# Mutations in a nanobody designed against a Pontiella SET domain-containing protein

The starting design was a 118-residue nanobody (VHH) modelled against a SET domain-containing protein from Pontiella, with CDR3 supplying most of the interface. All structures and effects described here came from computational prediction, and none was confirmed by experiment.

Target sequence: MPNMHKLEVRDSRIHGKGVYAIEPIDKGAKIGTYHGHRTEEDDTYVLWVTDEDGVEYGVNGYTNLKFLNHSCEPNAEFDGEELHALRAIDPGDEITFHYGNLFVEWLESEK

Starting binder sequence: EVQLVESGGGLVQAGGSLRLSCAASGSIRNSLLRRWYRQAPGKQRELVASINSKGRTIYVDSVKGRFTISRDNAENTLYLQMNSLKPEDTAVYYCWDLSPSINAREYWGQGTQVTVSS

The predicted pose of the binder on its target:
Amino acid sequence: MPNMHKLEVRDSRIHGKGVYAIEPIDKGAKIGTYHGHRTEEDDTYVLWVTDEDGVEYGVNGYTNLKFLNHSCEPNAEFDGEELHALRAIDPGDEITFHYGNLFVEWLESEK
Amino acid sequence: EVQLVESGGGLVQAGGSLRLSCAASGSIRNSLLRRWYRQAPGKQRELVASINSKGRTIYVDSVKGRFTISRDNAENTLYLQMNSLKPEDTAVYYCWDLSPSINAREYWGQGTQVTVSS
């Protein structure tokens, strides 16, 4: 399934592959949707989402957004399965979001 | 659904040994970080030992030299070998797992009681 904006996966300066904007994205704009198969099982590309009733489910992603990297100062955030820009994103910028405090704890444990 | 199940707790005399096991079910195969916590009556839950994906371990000072955390990735099982047990080790012991999902998720066991008598 396609995302709302044209994006590109390339080698990242952060880690491995990353997702990059190839057109301008305005602050607050919907960048795309984390498309995947619903699951109750965990895996590398699963995004955990809480629905409006407070029920948690996983989305095992299969599109370009699965390559999104972590940043402690991200330019995007998820609202459910939808990714939104926290600020204007220029073409060529890497799009990032915050993976959560537990991921940060894991990063510290790897030092 | 991922479940963590502890076993191996019980009553033991001071100076004795116990080995706790924590079996994980479901898709939690390449866990990023695994830990043991404990909670004694009237106290806050505290970290006991931690092991990361590369096998690096950390222990709270009160158990260093006595407890050993280890993992068996083939069996998807976490262990805590507890030697030279003291009454102050009496607590409910919980296993904990950090899964590899994109927005990382923690899992807790239900706990196993360890009671060390004098």

Numbering is sequential along each chain, without an antibody scheme. In CDR3, Ile102 sat among target Tyr34, Tyr45, Lys66, Phe97 and Tyr99, while Asn103 and Arg105 lay against target Trp48. Leu32 in CDR1 and Asn52 in CDR2 met the target's C-terminal helix at Trp106 and Glu110, respectively. Each variant was built on and compared with the best design so far, termed the reference.

## Ser27→Tyr

Carrying Ser27→Tyr, the modelled complex appeared about as stable as the reference. This CDR1 serine had hydrogen-bonded to the backbone of target Asp42, which tyrosine only grazed. The bond therefore seemed dispensable, and the starting design remained the reference.

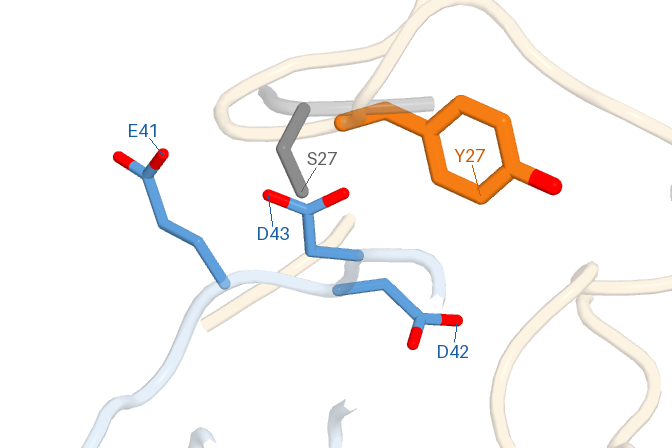
Ser27→Tyr near target Glu41, Asp42 and Asp43, with the old side chain in gray, the new one in orange and target residues in blue. Here and below, any dashes link polar atoms that lie close in one sampled model; only those that persist from model to model count as bonds in the text.

## Ser27→Arg

Against the reference, Ser27→Arg was predicted to leave binding essentially unchanged. Arginine traded the backbone hydrogen bond for packing against target Glu41 and a salt bridge with Asp43. Although its charge suited this acidic loop, the cost of ordering and desolvating a long side chain may have offset the benefit. Serine was kept.

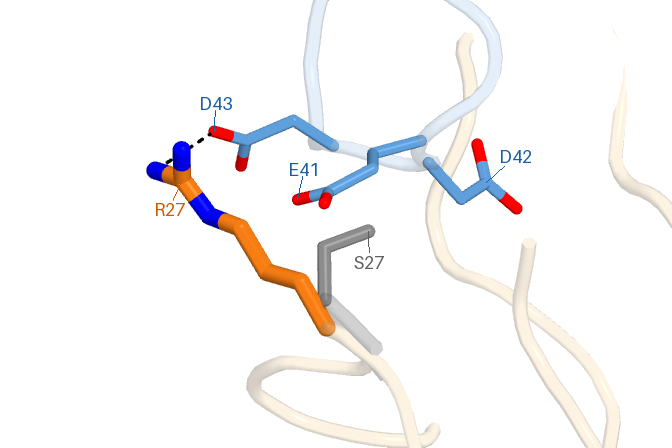
Ser27→Arg beside target Glu41, Asp42 and Asp43.

## Asn103→Val

Asn103→Val in CDR3 weakened predicted binding and was discarded. Asparagine had packed against target Leu47 and Trp48 and hydrogen-bonded to the Trp48 backbone. The valine variant could not be placed reliably, leaving its contacts unknown, but a nonpolar side chain cannot supply such a bond.

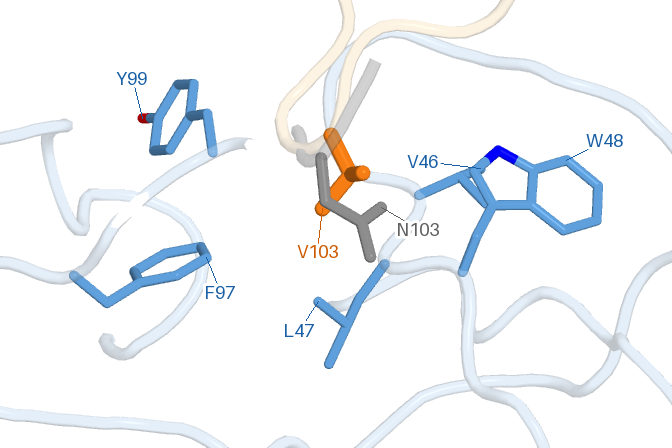
Asn103→Val with target Val46, Leu47, Trp48, Phe97 and Tyr99.

## Pro100→Lys

Given Pro100→Lys, the binder was expected to bind better, and this variant became the reference. The CDR3 proline had only brushed target Asp43 and Thr44, whereas lysine packed against target Tyr99 and Phe103. Binder Arg29 also engaged target Asp42 and formed a salt bridge with Asp43, while Ser27 and Ile102 lost some contacts. Lysine's methylene chain suits aromatic surfaces, and removing proline may also have let the loop adjust.

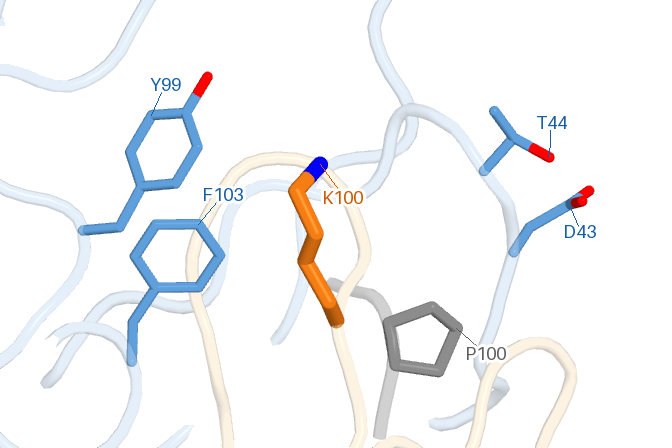
Pro100→Lys with target Asp43, Thr44, Tyr99 and Phe103.

## Ser53→Thr

With Ser53→Thr, the computed complex appeared more stable, and the mutation joined Lys100 in the reference. The CDR2 serine had made no persistent contact. Threonine hydrogen-bonded to target Glu110 through both backbone and side chain, and binder Asn52 gained packing against the same glutamate. The added methyl group plausibly held the hydroxyl in a useful orientation.

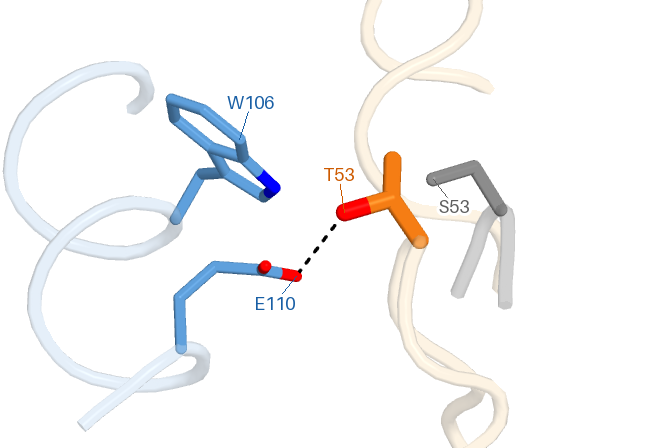
Ser53→Thr near target Trp106 and Glu110.

## Tyr107→Ser

Tyr107→Ser was predicted to make a poorer binder and was not retained. In the reference, this CDR3 tyrosine only skirted target Asp42 and Trp48, and serine made no lasting contact. Hydrogen bonds from binder Arg29 to target Asp42 and from binder Ser101 to target Trp48 disappeared, although binder Glu1 gained one with target Glu40. The ring may have supported neighbouring contacts.

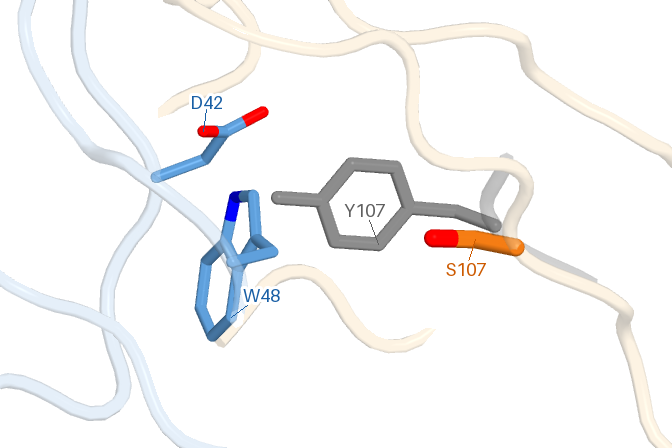
Tyr107→Ser near target Asp42 and Trp48.

## Ser27→Tyr + Lys100→Arg

Together, Ser27→Tyr + Lys100→Arg reduced computed binding, so neither was kept. Position 27 remained marginal. Arginine preserved the packing against target Tyr99 and Phe103 and added a hydrogen bond to Tyr99, while binder Arg29 gained contact with target Thr44. These contacts did not explain the decline. The earlier neutrality of Tyr27 cast suspicion on Arg100, but that mutation was not examined alone.

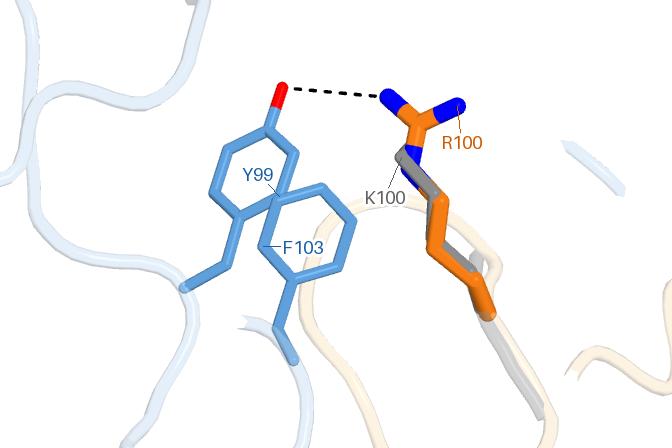
Lys100→Arg beside target Tyr99 and Phe103.

## Asn52→Arg + Arg105→Tyr

A binder given Asn52→Arg + Arg105→Tyr was expected to bind worse, and the pair was dropped. In CDR2, Arg52 formed a salt bridge with target Glu110, but neighbouring Thr53 lost its hydrogen bonds to that residue. In CDR3, Tyr105 still packed against target Trp48 and Glu56, but a hydrogen bond replaced the Glu56 salt bridge. Either loss could have contributed.

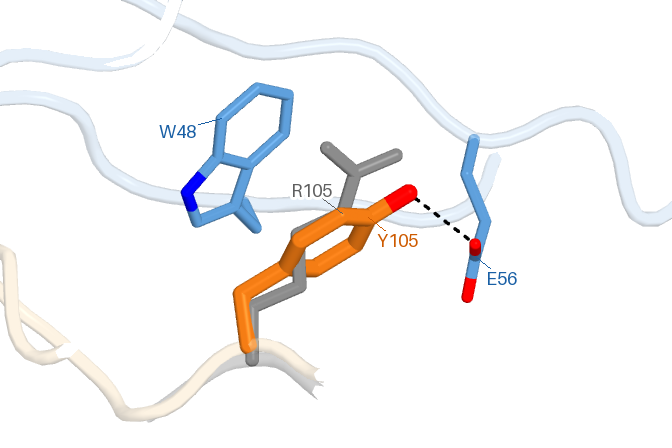
Arg105→Tyr beside target Trp48 and Glu56.

## Glu106→Ile

The modelled complex carrying Glu106→Ile appeared less stable than the reference, so glutamate stayed. Both side chains at this CDR3 position packed against target Leu102. A hydrophobic residue might seem the natural partner for leucine, and the contacts offered no explanation for the decline.

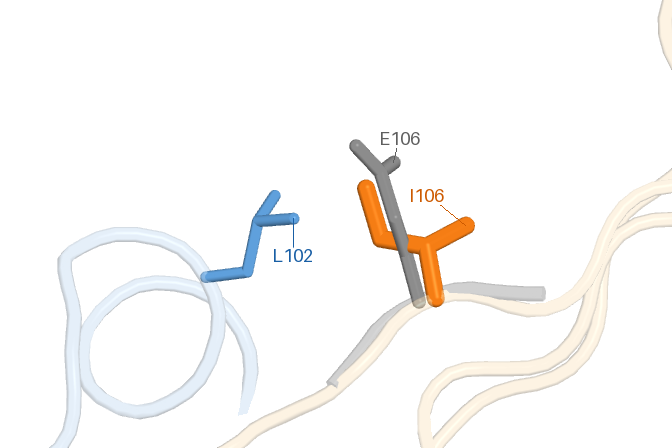
Glu106→Ile against target Leu102.

## Ala104→Met

Ala104→Met was predicted to leave the binder about as effective as the reference and was not adopted. Methionine kept this CDR3 position against target Phe103 but lost the backbone hydrogen bond with target Tyr99. Binder Tyr107 gained contact with target Asp42, while binder Leu32, Leu33 and Asn52 each lost packing against the helix. The extra bulk apparently redistributed contacts without net benefit.

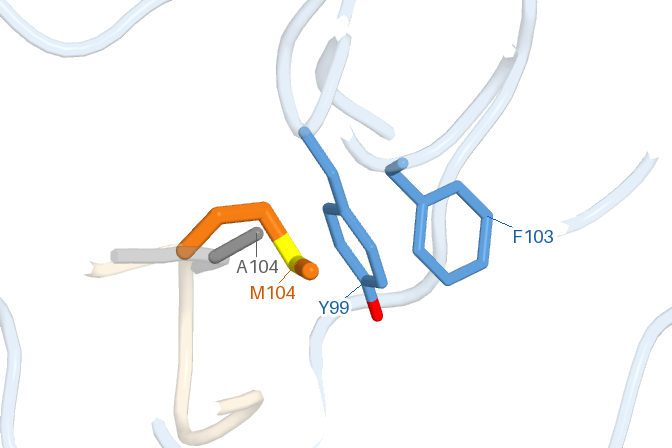
Ala104→Met near target Tyr99 and Phe103.

## Glu106→Thr

Glu106→Thr weakened predicted binding and was set aside. Threonine scarcely reached target Leu102, and binder Asn103 and Ala104 lost packing against target Tyr99 and Phe103, respectively. Threonine and isoleucine are both β-branched and uncharged, so the two results could reflect a preference for glutamate's shape or its charge.

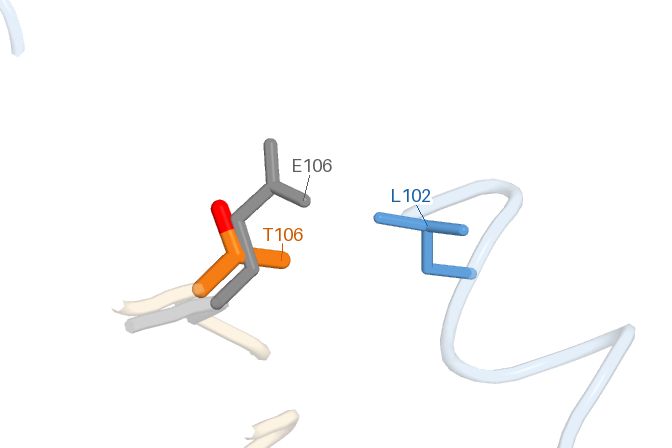
Glu106→Thr near target Leu102.

## Tyr107→Leu

With Tyr107→Leu, the binder was expected to bind less well, and tyrosine was retained. Like serine, leucine made no persistent target contact. Binder Ser99 lost its hydrogen bond to target Asp42, and binder Arg105 its packing against target Glu56. Hydrophobic bulk alone thus seemed unable to replace tyrosine's support of the loop.

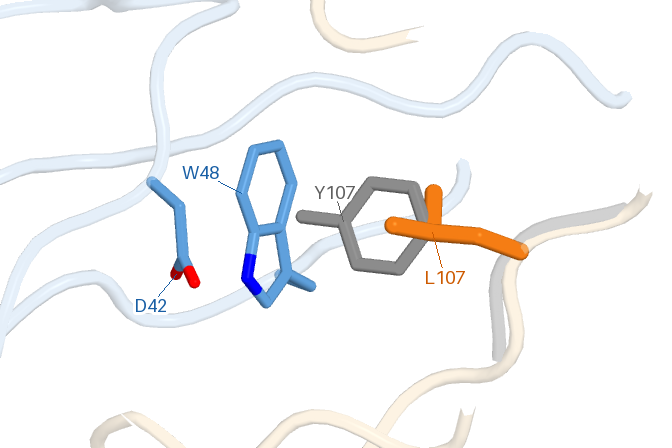
Tyr107→Leu near target Asp42 and Trp48.

## Leu32→Phe + Thr53→Ser

Carrying Leu32→Phe + Thr53→Ser, the modelled complex appeared far less stable, and both mutations were discarded. Leucine had packed against target Phe103 and Trp106, with a backbone hydrogen bond to Trp106; phenylalanine kept only the Trp106 packing. Ser53 retained its side-chain bond to target Glu110, but the backbone bond was lost, as was binder Lys54's bond to that residue. Serine had already compared poorly with threonine, though each mutation's share here was unresolved.

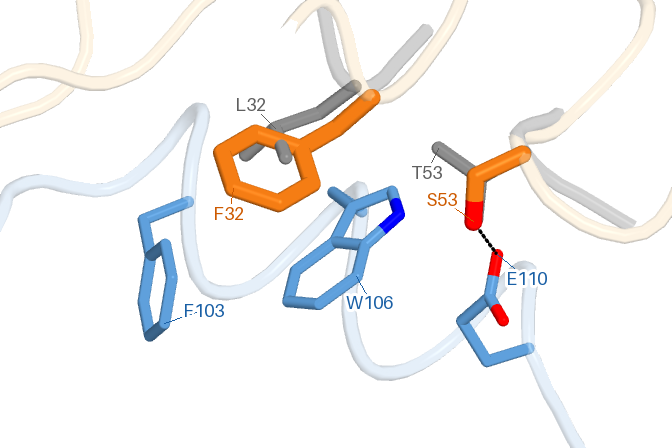
Leu32→Phe + Thr53→Ser with target Phe103, Trp106 and Glu110.

## Arg29→Ser + Arg105→Leu

Against the reference, Arg29→Ser + Arg105→Leu was predicted to give a much poorer binder and was not pursued. In CDR1, Ser29 lost the salt bridge with target Asp43 and the backbone bond to Asp42. Leu105 still packed against target Trp48 and Glu56 but could not pair with the latter's charge. Removing two positive charges facing acidic residues was a plausible cause, although their effects were not separated.

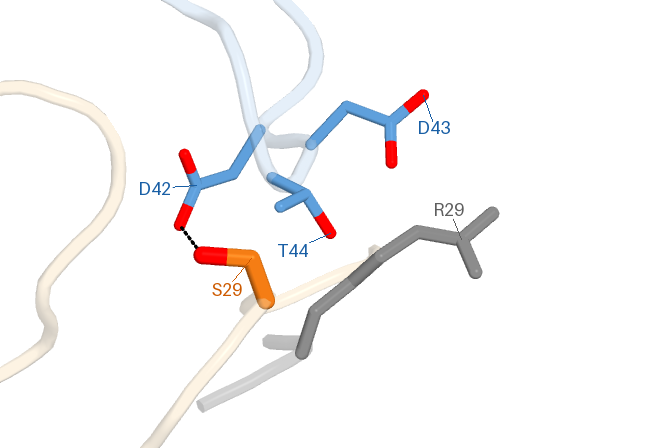
Arg29→Ser near target Asp42, Asp43 and Thr44.

## Leu32→Ile

Leu32→Ile left computed binding roughly as it was, and leucine stayed. Isoleucine kept both the packing and the backbone hydrogen bond with target Trp106, though it no longer packed against target Phe103. This suggested that Trp106 was the more important partner.

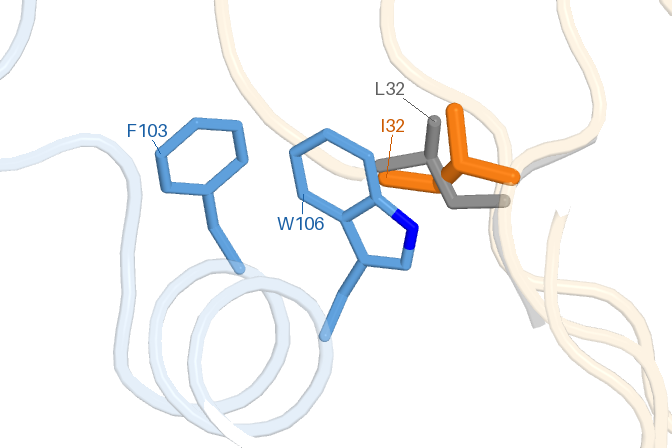
Leu32→Ile beside target Phe103 and Trp106.

## Asn30→Val + Ile102→Met

Given Asn30→Val + Ile102→Met, the binder was expected to bind better, and both mutations entered the reference. In CDR1, Asn30 had only grazed target Asp42, and valine made no lasting contact. Met102 occupied the same pocket as isoleucine, formed by target Tyr34, Tyr45, Val46, Leu47, Lys66 and Phe97, and added a backbone hydrogen bond with Thr44 to that with Val46. Binder Ser101 shifted from target Val46 to Asp42, binder Tyr107 also bonded to Asp42, and binder Thr53 reached target Trp106. This variant alone could not apportion the gain.

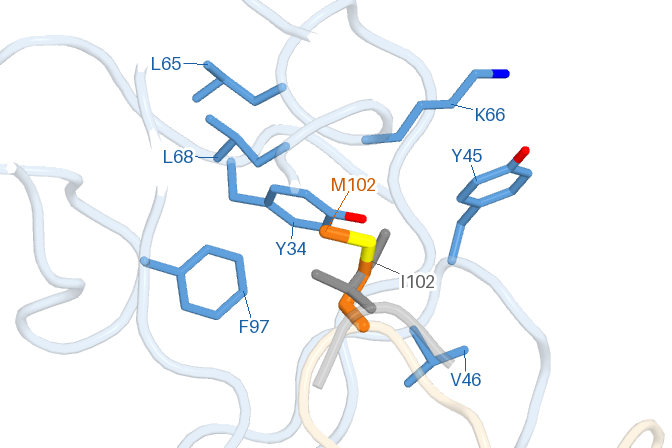
Ile102→Met among target Tyr34, Tyr45, Val46, Leu65, Lys66, Leu68 and Phe97.

## Ser27→Ile + Leu98→Ile

With Ser27→Ile + Leu98→Ile, the computed complex appeared about as stable as the reference, which was kept. Position 27 again made only glancing contact, and Ile98 in CDR3 packed against target Leu102 as leucine had. Binder Arg29 and Leu33 gained contacts while binder Leu32 and Ser101 lost hydrogen bonds, changes that may have cancelled.

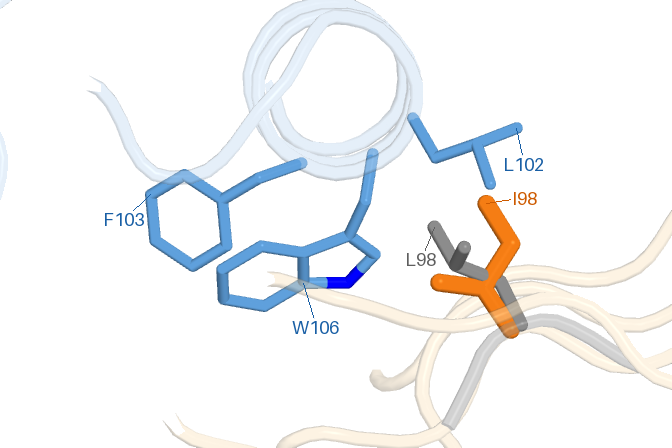
Leu98→Ile with target Leu102, Phe103 and Trp106.

## Thr53→Asn

Thr53→Asn was predicted to make a far poorer binder and was not carried forward. Threonine had hydrogen-bonded to target Trp106 and Glu110, whereas asparagine hardly met either. Binder Asn52 and Lys54 also lost contacts with Glu110. Together with the serine results, this suggested that polarity was insufficient and that threonine's compact, branched shape organized this part of CDR2.

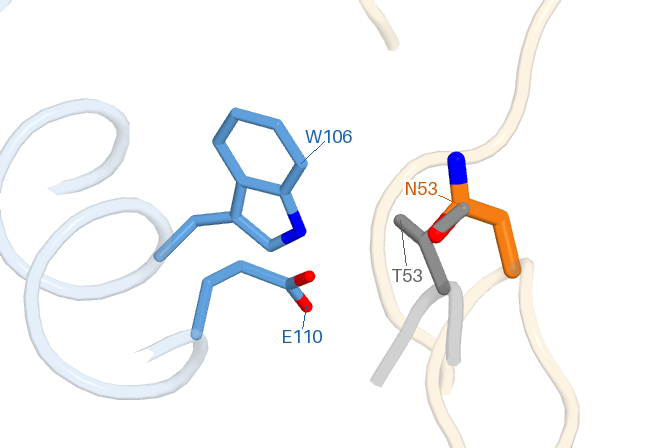
Thr53→Asn near target Trp106 and Glu110.

## Met102→Ile

The reversion Met102→Ile weakened predicted binding, so methionine was retained. Isoleucine packed against the same target residues but lacked the backbone bond with target Thr44, and binder Ser101 moved from target Asp42 back to Val46. Because Val30 remained, this variant isolated a contribution from methionine, whose flexible, unbranched chain may have let the loop seat more favorably.

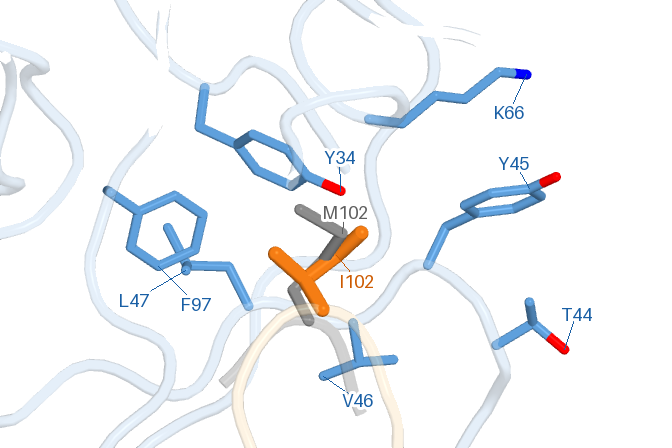
Met102→Ile among target Tyr34, Thr44, Tyr45, Val46, Leu47, Lys66 and Phe97.

## Final design

The best design carried Asn30→Val + Ser53→Thr + Pro100→Lys + Ile102→Met. It was predicted to bind far better than the starting design, with a confidently modelled interface. No separate benefit of Val30 was established.

Final binder sequence: EVQLVESGGGLVQAGGSLRLSCAASGSIRVSLLRRWYRQAPGKQRELVASINTKGRTIYVDSVKGRFTISRDNAENTLYLQMNSLKPEDTAVYYCWDLSKSMNAREYWGQGTQVTVSS

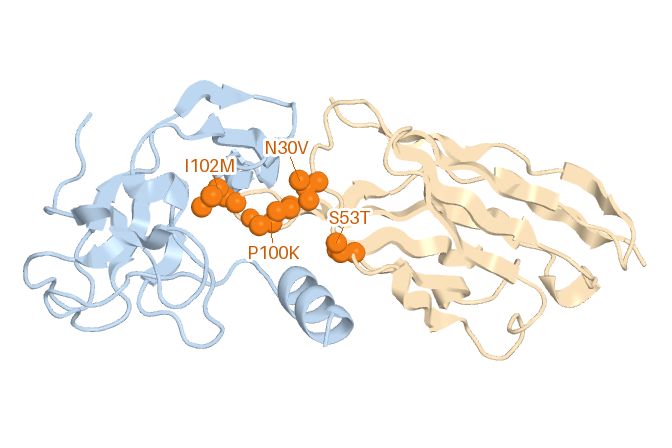
The final complex, with the target in pale blue, the binder in pale orange and side chains differing from the start as orange spheres.

## What the predictions favored

In CDR3, the predictions favored flexible, hydrophobic methionine at 102 for the pocket around target Tyr34, Tyr45 and Phe97, and lysine at 100 against target Tyr99 and Phe103. They also preferred asparagine at 103, hydrogen-bonded to the target Trp48 backbone, along with glutamate at 106 and tyrosine at 107.

At the target's C-terminal helix, the preferred binder residues were threonine at 53, bonding to target Trp106 and Glu110, and leucine or isoleucine at 32. Arginines at binder positions 29 and 105 complemented target Asp43 and Glu56, although the evidence for them came from double mutations. Position 27 was tolerant, and methionine at 104 brought no advantage.

The predictions argued against proline at 100, isoleucine at 102, valine at 103, β-branched residues at 106, serine or leucine at 107, serine or asparagine at 53, and removing both of those arginines. An added salt bridge or hydrogen bond did not by itself ensure better predicted binding.